Minibinder design against a carboxypeptidase regulatory-like domain-containing protein from Betaproteobacteria bacterium

Target sequence: MMPTTRRFLLGLVVISLAAAAHADEGTLPPERSQGSVTYVSGGIGKDESDAMKQAASRYSLAIEMASPASPRAEYVADVKIDIRDQRGATVLNTISDGPILLANLPPGRYTVSATKDGASQRRDIIIGSGARPRVMFSFPEPN

Starting binder sequence: SNDDDAQKGDFDPEYFREFEKDMQEQIKEYEQLLKEDPGDPFLRRAYDQQQQLFDEVREAFYKRYPDLQ

Co-folded model of the target and the binder:
Amino acid sequence: MMPTTRRFLLGLVVISLAAAAHADEGTLPPERSQGSVTYVSGGIGKDESDAMKQAASRYSLAIEMASPASPRAEYVADVKIDIRDQRGATVLNTISDGPILLANLPPGRYTVSATKDGASQRRDIIIGSGARPRVMFSFPEPN
Amino acid sequence: SNDDDAQKGDFDPEYFREFEKDMQEQIKEYEQLLKEDPGDPFLRRAYDQQQQLFDEVREAFYKRYPDLQ
């Protein structure tokens, strides 16, 4: 009796954590999955951007797509994000819905690639047990 | 262009403080890993890239908000 109840309570704990996260963060976009990787993409508009920034501490990776060296910062969307492990296998491949993507990757070494308008950038990252990497891709306006 | 900057909000000072803190913690983690394996080329690239990103973001932030530092 107790083992069945304990397994059900573990499921409830997982559900409770997800529910509490959604309740605290307001307009967070829906979490999606590819294999074992869960992620959220968005950040269009102040409410969604604020919700995602508050949620960032719950994810092992935060990707921002902006222009940090430009006086004209703008929202960047429709960026092809490809994350590969050390063997070269894709663990996440998606099109960003806005300037922020949050992902849970297990510990390991990864290459994050961002492609927009035919231009690609990449970053090498290590997901450890402690600090959570933040990655920013800069996309200047086309002439 | 000023309206666009206000609307984007990505360089909010409160958000920048959290970003800066996370970046510094990640850099410290990379430094500790490099002490353990200083010849690892992947780790060196990850470290150098993170240092460059940190410098670029700080420079852009203080260009946008020069009165904060």

All structures were predicted, and every effect was computed by comparing their interface scores rather than measured.

Trial 1. D22F/Q26H was far less likely to bind, by the model, than the starting design, which remained the template. On the binder's first helix, Asp22 had formed salt bridges with target Arg132 and Arg134, while Gln26 lay against target Ala131 and Pro133. The variant could not be placed reliably, possibly because phenylalanine cannot balance the arginines' charge.

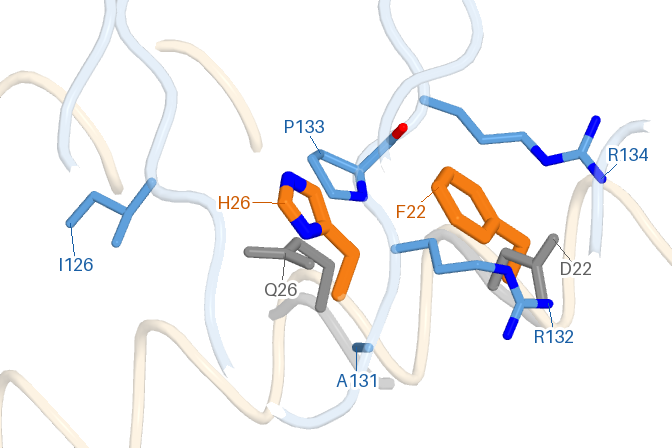
D22F/Q26H laid onto the template's pose near target Arg132, Pro133 and Arg134, with old side chains gray, new ones orange and target residues blue. Throughout, dashed lines are the polar contacts of just the one model drawn; the discussion ignores those that don't recur across predictions.

Trial 2. S1A/F42L was expected to be a much weaker binder. Binder Phe42, on the second helix, had covered target Arg109, Asp124, Ile125 and Ile126, whereas Ser1 had no stable partner. Losing the broad aromatic ring was therefore the likelier reason that no dependable complex emerged.

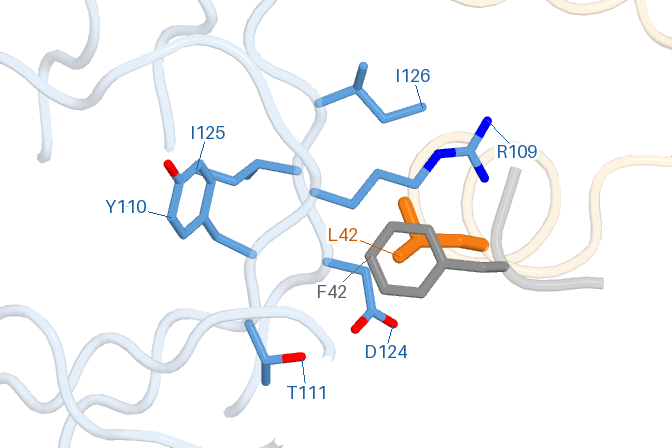
F42L beside target Arg109, Asp124 and Ile126.

Trial 3. F11M/F42W/E56R was far inferior by the score, and its position on the target was uncertain. Binder Phe11, in a loop, had rested on target Pro68, and Glu56 had no regular contact. Tryptophan may have been too bulky for the site of binder Phe42, though its effect was not isolated.

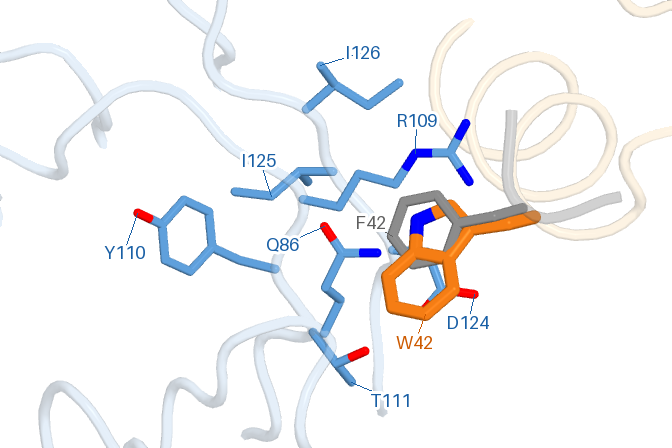
F42W near target Gln86, Arg109 and Asp124.

Trial 4. By the model, F42Y/Q49R/A60I was much less likely to bind. Binder Gln49 had hydrogen-bonded to the backbone of target Asp124, and Ala60 had sat against target Pro68 and Ala69. Enlarging these and binder Phe42 may have crowded the second helix's face, but there was no trustworthy structure to check.

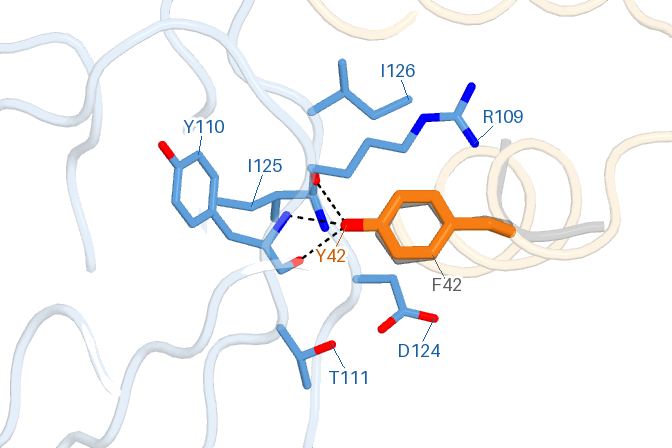
F42Y beside target Arg109, Ile125 and Ile126.

Trial 5. A much weaker binder was expected from Q26M/F42M. Binder Met26 kept target Ala131 but lost Pro133, and binder Met42 reached target Tyr110 but left Ile125 and Ile126. The binder moved, also giving up contacts with target Lys53 and Pro68. A flexible chain seemed a poor stand-in for the flat ring.

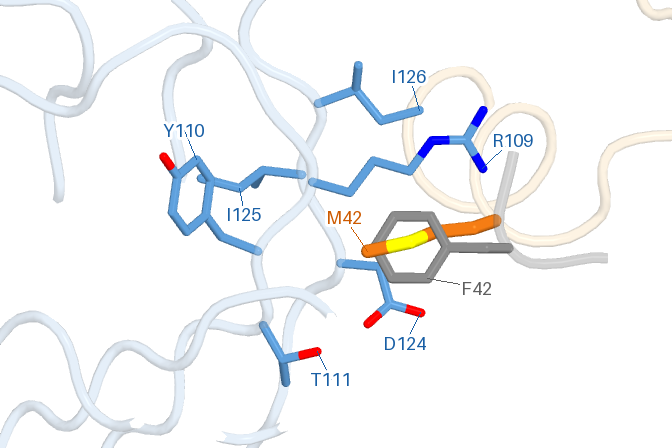
F42M among target Arg109, Tyr110, Asp124 and Ile126.

Trial 6. D22E/R45E was inferior by the score. The longer binder Glu22 kept the salt bridge to target Arg134 but not to Arg132. On the second helix, Glu45 put a negative charge beside target Asp124, the former partner of Arg45, which probably turned attraction into repulsion. The binder shifted, and its Tyr30 lost a hydrogen bond to the target Ile126 backbone.

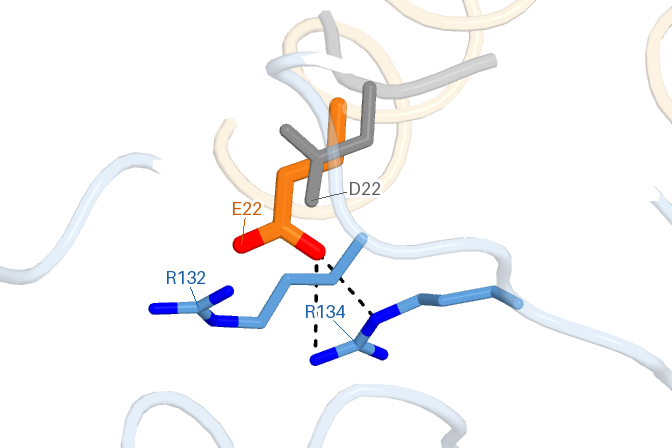
D22E facing target Arg132 and Arg134.

Trial 7. Q7A/E29R/L43H was less likely to bind, by the model. Binder Arg29 lay along target Gly130 and Ala131 without the hydrogen bond Glu29 had made to the Ala131 backbone. Binder His43 kept the contact with target Ile126, although a polar ring may suit that hydrocarbon less than leucine. Binder Ala7 only grazed target Ala73.

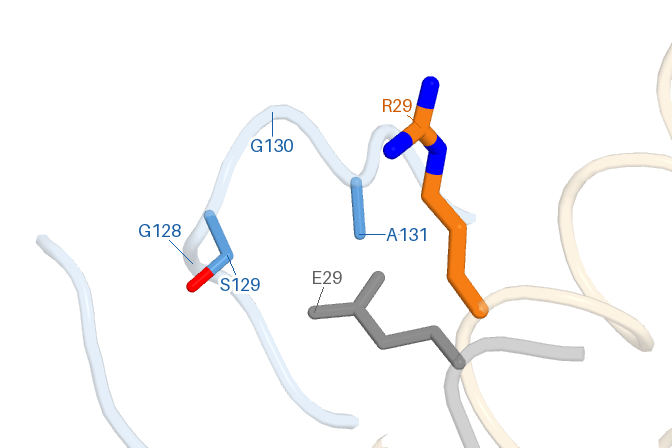
E29R along the target loop from Gly128 to Ala131.

Trial 8. With R45N/A46D, the binder was expected to be far weaker, and no credible docking was found. Both positions had faced target Asp124. Removing binder Arg45's salt bridge while putting an acid in place of the small Ala46 probably left like charges together.

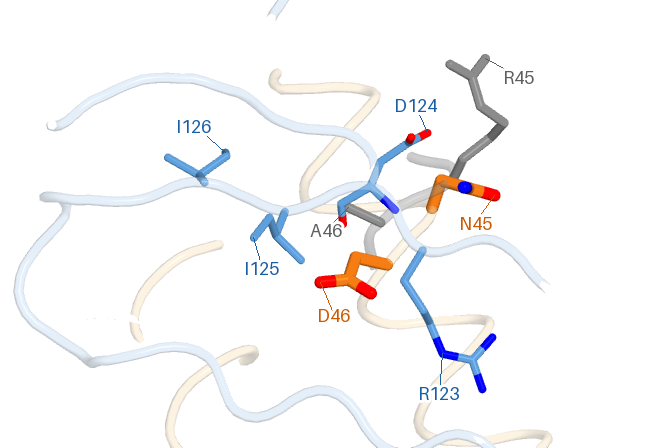
R45N/A46D next to target Arg123, Asp124 and Ile126.

Trial 9. Y15D/L33M was superior by the score and became the template. On the first helix, Tyr15 had leaned on target Lys53 and Glu64 and hydrogen-bonded to Glu64 and Arg134. Asp15 traded these for a salt bridge with Lys53, while binder Met33 settled against target Ile126, which Leu33 had only brushed. Either gain may have offset the contacts that binder Gly9 and Phe11 lost as the binder moved.

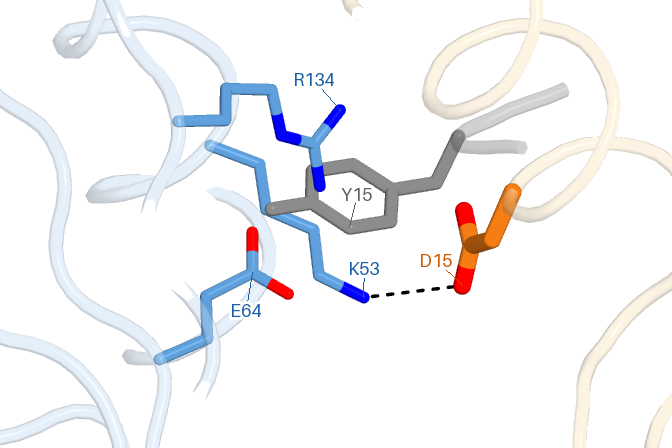
Y15D near target Lys53, Glu64 and Arg134.

Trial 10. The model made F19Y/F42H/R45H/V57L less likely to bind than the new template. Binder His42 hydrogen-bonded to the backbone of target Tyr110 and Ile125, but His45 offered target Asp124 only a hydrogen bond instead of a salt bridge. Binder Tyr19 exchanged target Arg134 for Glu64, and Leu57 stayed marginal. The repositioned binder also lost Asp15's bridge to target Lys53, and the new polar contacts apparently did not compensate.

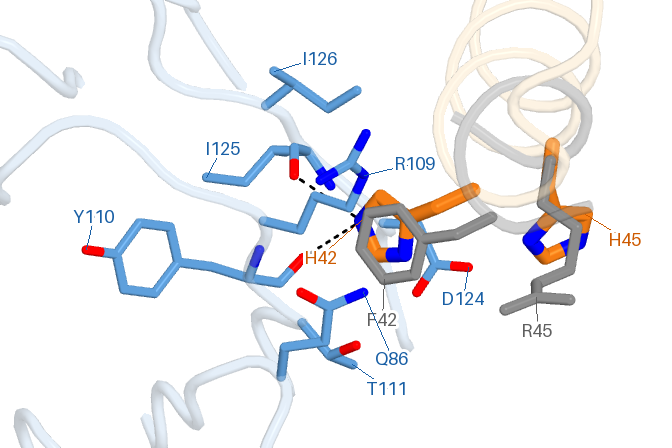
F42H/R45H beside target Tyr110, Asp124 and Ile125.

Trial 11. D5A/Q7F/F19Y/L53T was expected to be a stronger binder and was carried forward. In the binder's N-terminal loop, Phe7 met target Ala66, Met136 and Ser138, where Gln7 had found no lasting partner, and Ala5 skimmed the surface. Binder Tyr19 retained target Arg134 and Met136, while Thr53 largely withdrew from Met136. The binder shifted and its Phe11 reached that methionine too, so aromatic cover of this nonpolar side chain may have helped.

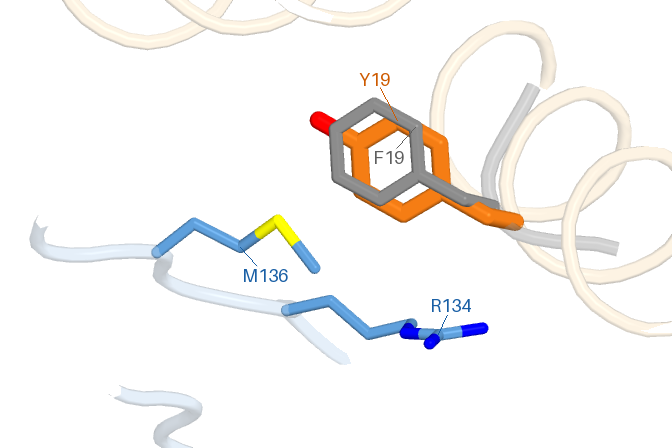
F19Y against target Arg134 and Met136.

Trial 12. D3Y/Q26N/L43V was more likely to bind, by the model, and became the template. Binder Val43 sat against target Ile126 more firmly than Leu43 had, Asn26 kept target Pro133, and position 3 still had no consistent partner. As the binder resettled, its Met23 met target Arg134 and its Glu25 met Ala131, though its Glu29 lost the hydrogen bond to Ala131. The shorter side chains perhaps allowed a snugger fit.

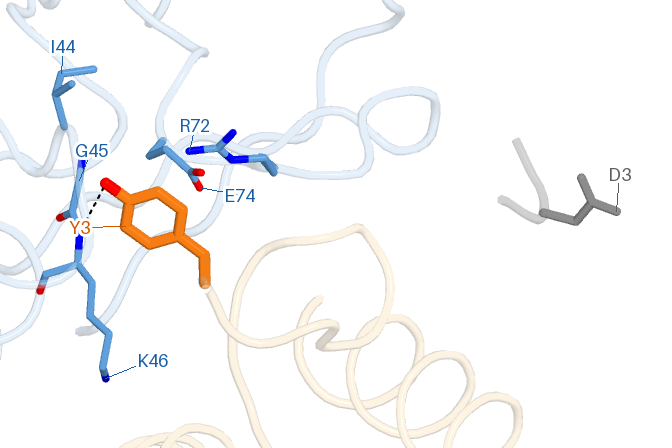
D3Y, with the old binder laid onto the new pose, near target Lys46, Arg72 and Glu74.

Trial 13. By the score, K8N/Q49L was greatly inferior, with no reliable placement. Binder Lys8 had hardly reached target Pro68, whereas Gln49 had lain against target Arg123 and bonded to the Asp124 backbone. Leucine's side chain cannot make that hydrogen bond, which probably contributed.

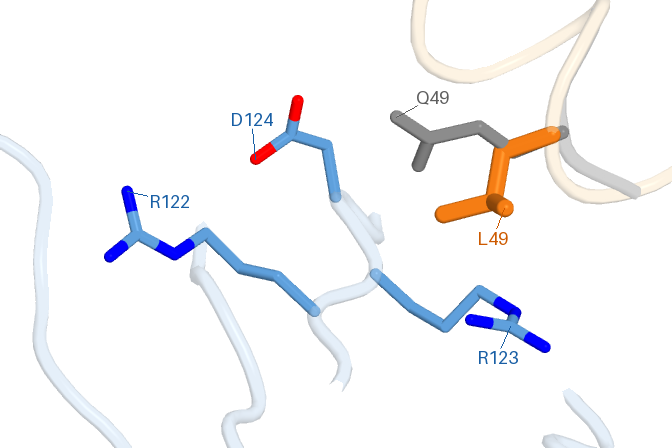
Q49L laid onto the template's pose near target Arg122, Arg123 and Asp124.

Trial 14. Y3S/D15K/E25N/F42M was expected to bind much more weakly. Binder Lys15 lost target Lys53, as might be expected of like charges, and Asn25 lost target Ala131. Binder Met42 again missed target Ile126, and Ser3 stayed free. The binder slid, separating its Asn26 from target Pro133.

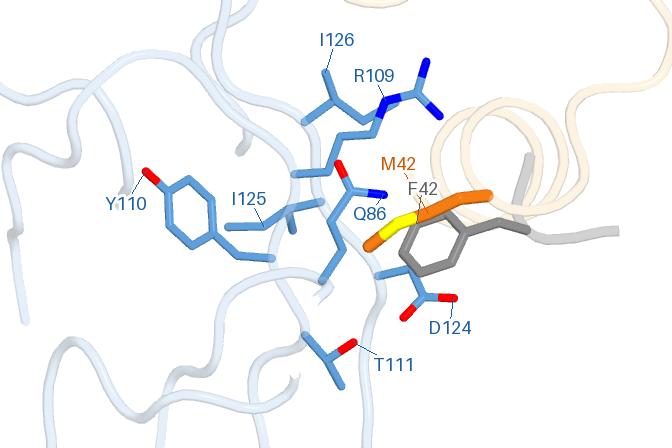
F42M near target Arg109, Tyr110, Asp124 and Ile126.

Trial 15. G9L/D15E/F42Y/Q49L proved inferior by the score. Binder Glu15 kept the bridge to target Lys53 but approached the like-charged target Asp50. Binder Tyr42 bonded to the backbone of target Tyr110 and Ile125, Leu49 lost the bond to target Asp124, and Leu9 made only a glancing contact. In the altered pose, binder Tyr19 and Asp22 both left target Arg134, probably a costly loss.

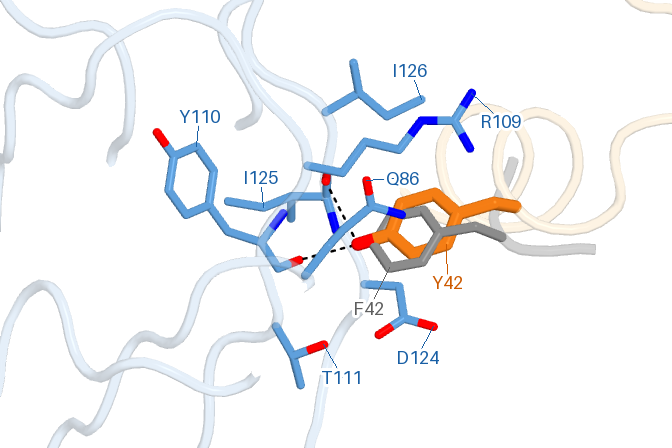
F42Y beside target Arg109, Tyr110 and Ile125.

Trial 16. N2Y/F42Y/R45W was far less likely to bind, by the model, and gave no convincing complex. Binder Asn2 had been free of the target. Trp45 could not replace the salt bridge to target Asp124, and with Tyr42 a helical turn away it may have overfilled the site.

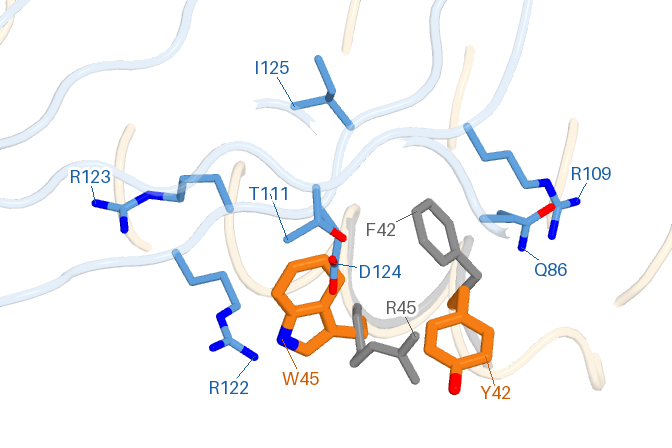
F42Y/R45W laid onto the template's pose near target Arg109 and Asp124.

Trial 17. The expectation for G9L/M23F/Q49I was a weaker binder. Binder Leu9 gained target Ala73, but Phe23 lost the contact Met23 had with target Arg134. Binder Ile49 kept target Arg123 without bonding to Asp124, and the neighboring Gln50 lost its bond to the target Arg134 backbone. These losses seemed to outweigh new contacts elsewhere.

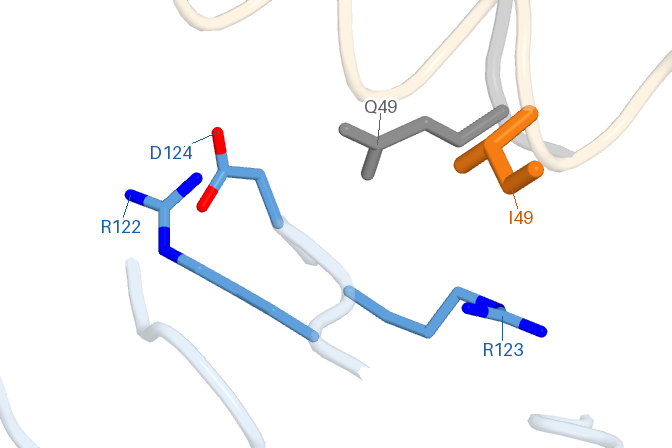
Q49I beside target Arg122, Arg123 and Asp124.

Trial 18. Y3F/G9V/E18A/R45F was inferior by the score. Binder Val9 reached target Ala73, while Phe3 and Ala18 changed little at the interface. Binder Phe45 touched target Asp124 without pairing with its charge, the most plausible cause, and Ala46 lost target Ile126.

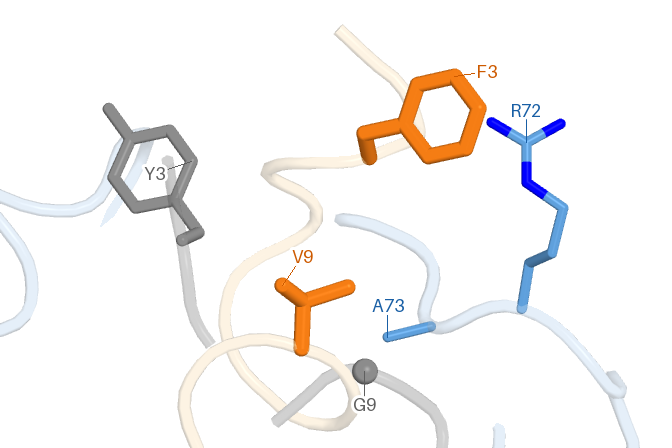
Y3F/G9V, with the old binder laid onto the new pose, near target Arg72 and Ala73.

The best design came from trial 12 and carried D3Y/D5A/Q7F/Y15D/F19Y/Q26N/L33M/L43V/L53T. It was far superior to the start by the score, and its predicted interface was confident.

Final binder sequence: SNYDAAFKGDFDPEDFREYEKDMQENIKEYEQMLKEDPGDPFVRRAYDQQQQTFDEVREAFYKRYPDLQ

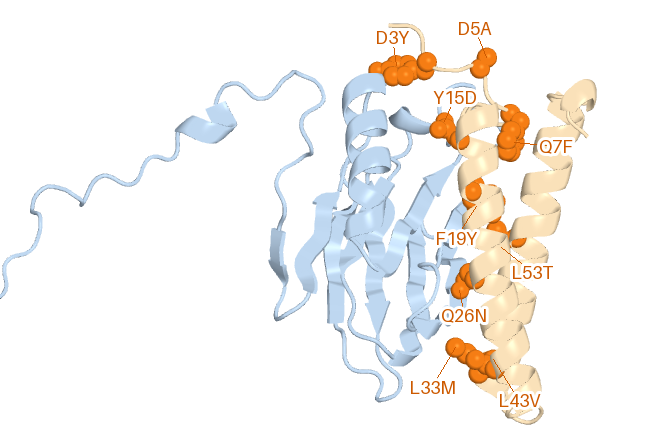
The final complex, with the target pale blue, the binder pale orange and side chains that differ from the start as orange spheres.

The predictions favored matching the target's charges: binder Asp15 with target Lys53, Asp22 with Arg132 and Arg134, Asp40 with Arg109, and Arg45 with Asp124. They favored phenylalanine at binder position 42, spanning target Arg109, Tyr110, Asp124 and Ile126. Target Ile126 was also covered by binder Tyr30, Met33, Val43 and the small Ala46, and target Met136 by binder Phe11, Tyr19 and Val57. Polar side chains at binder positions 29, 30, 49 and 50 supplied hydrogen bonds to the target backbone.

The predictions argued against acids facing target Asp124, a positive charge facing target Lys53, and nonpolar replacements for binder Gln49. Every variant that replaced binder Asp22, Phe42, Arg45 or Gln49 scored lower. Since substitutions always came in groups, these preferences were inferred from recurring patterns, and none was established alone.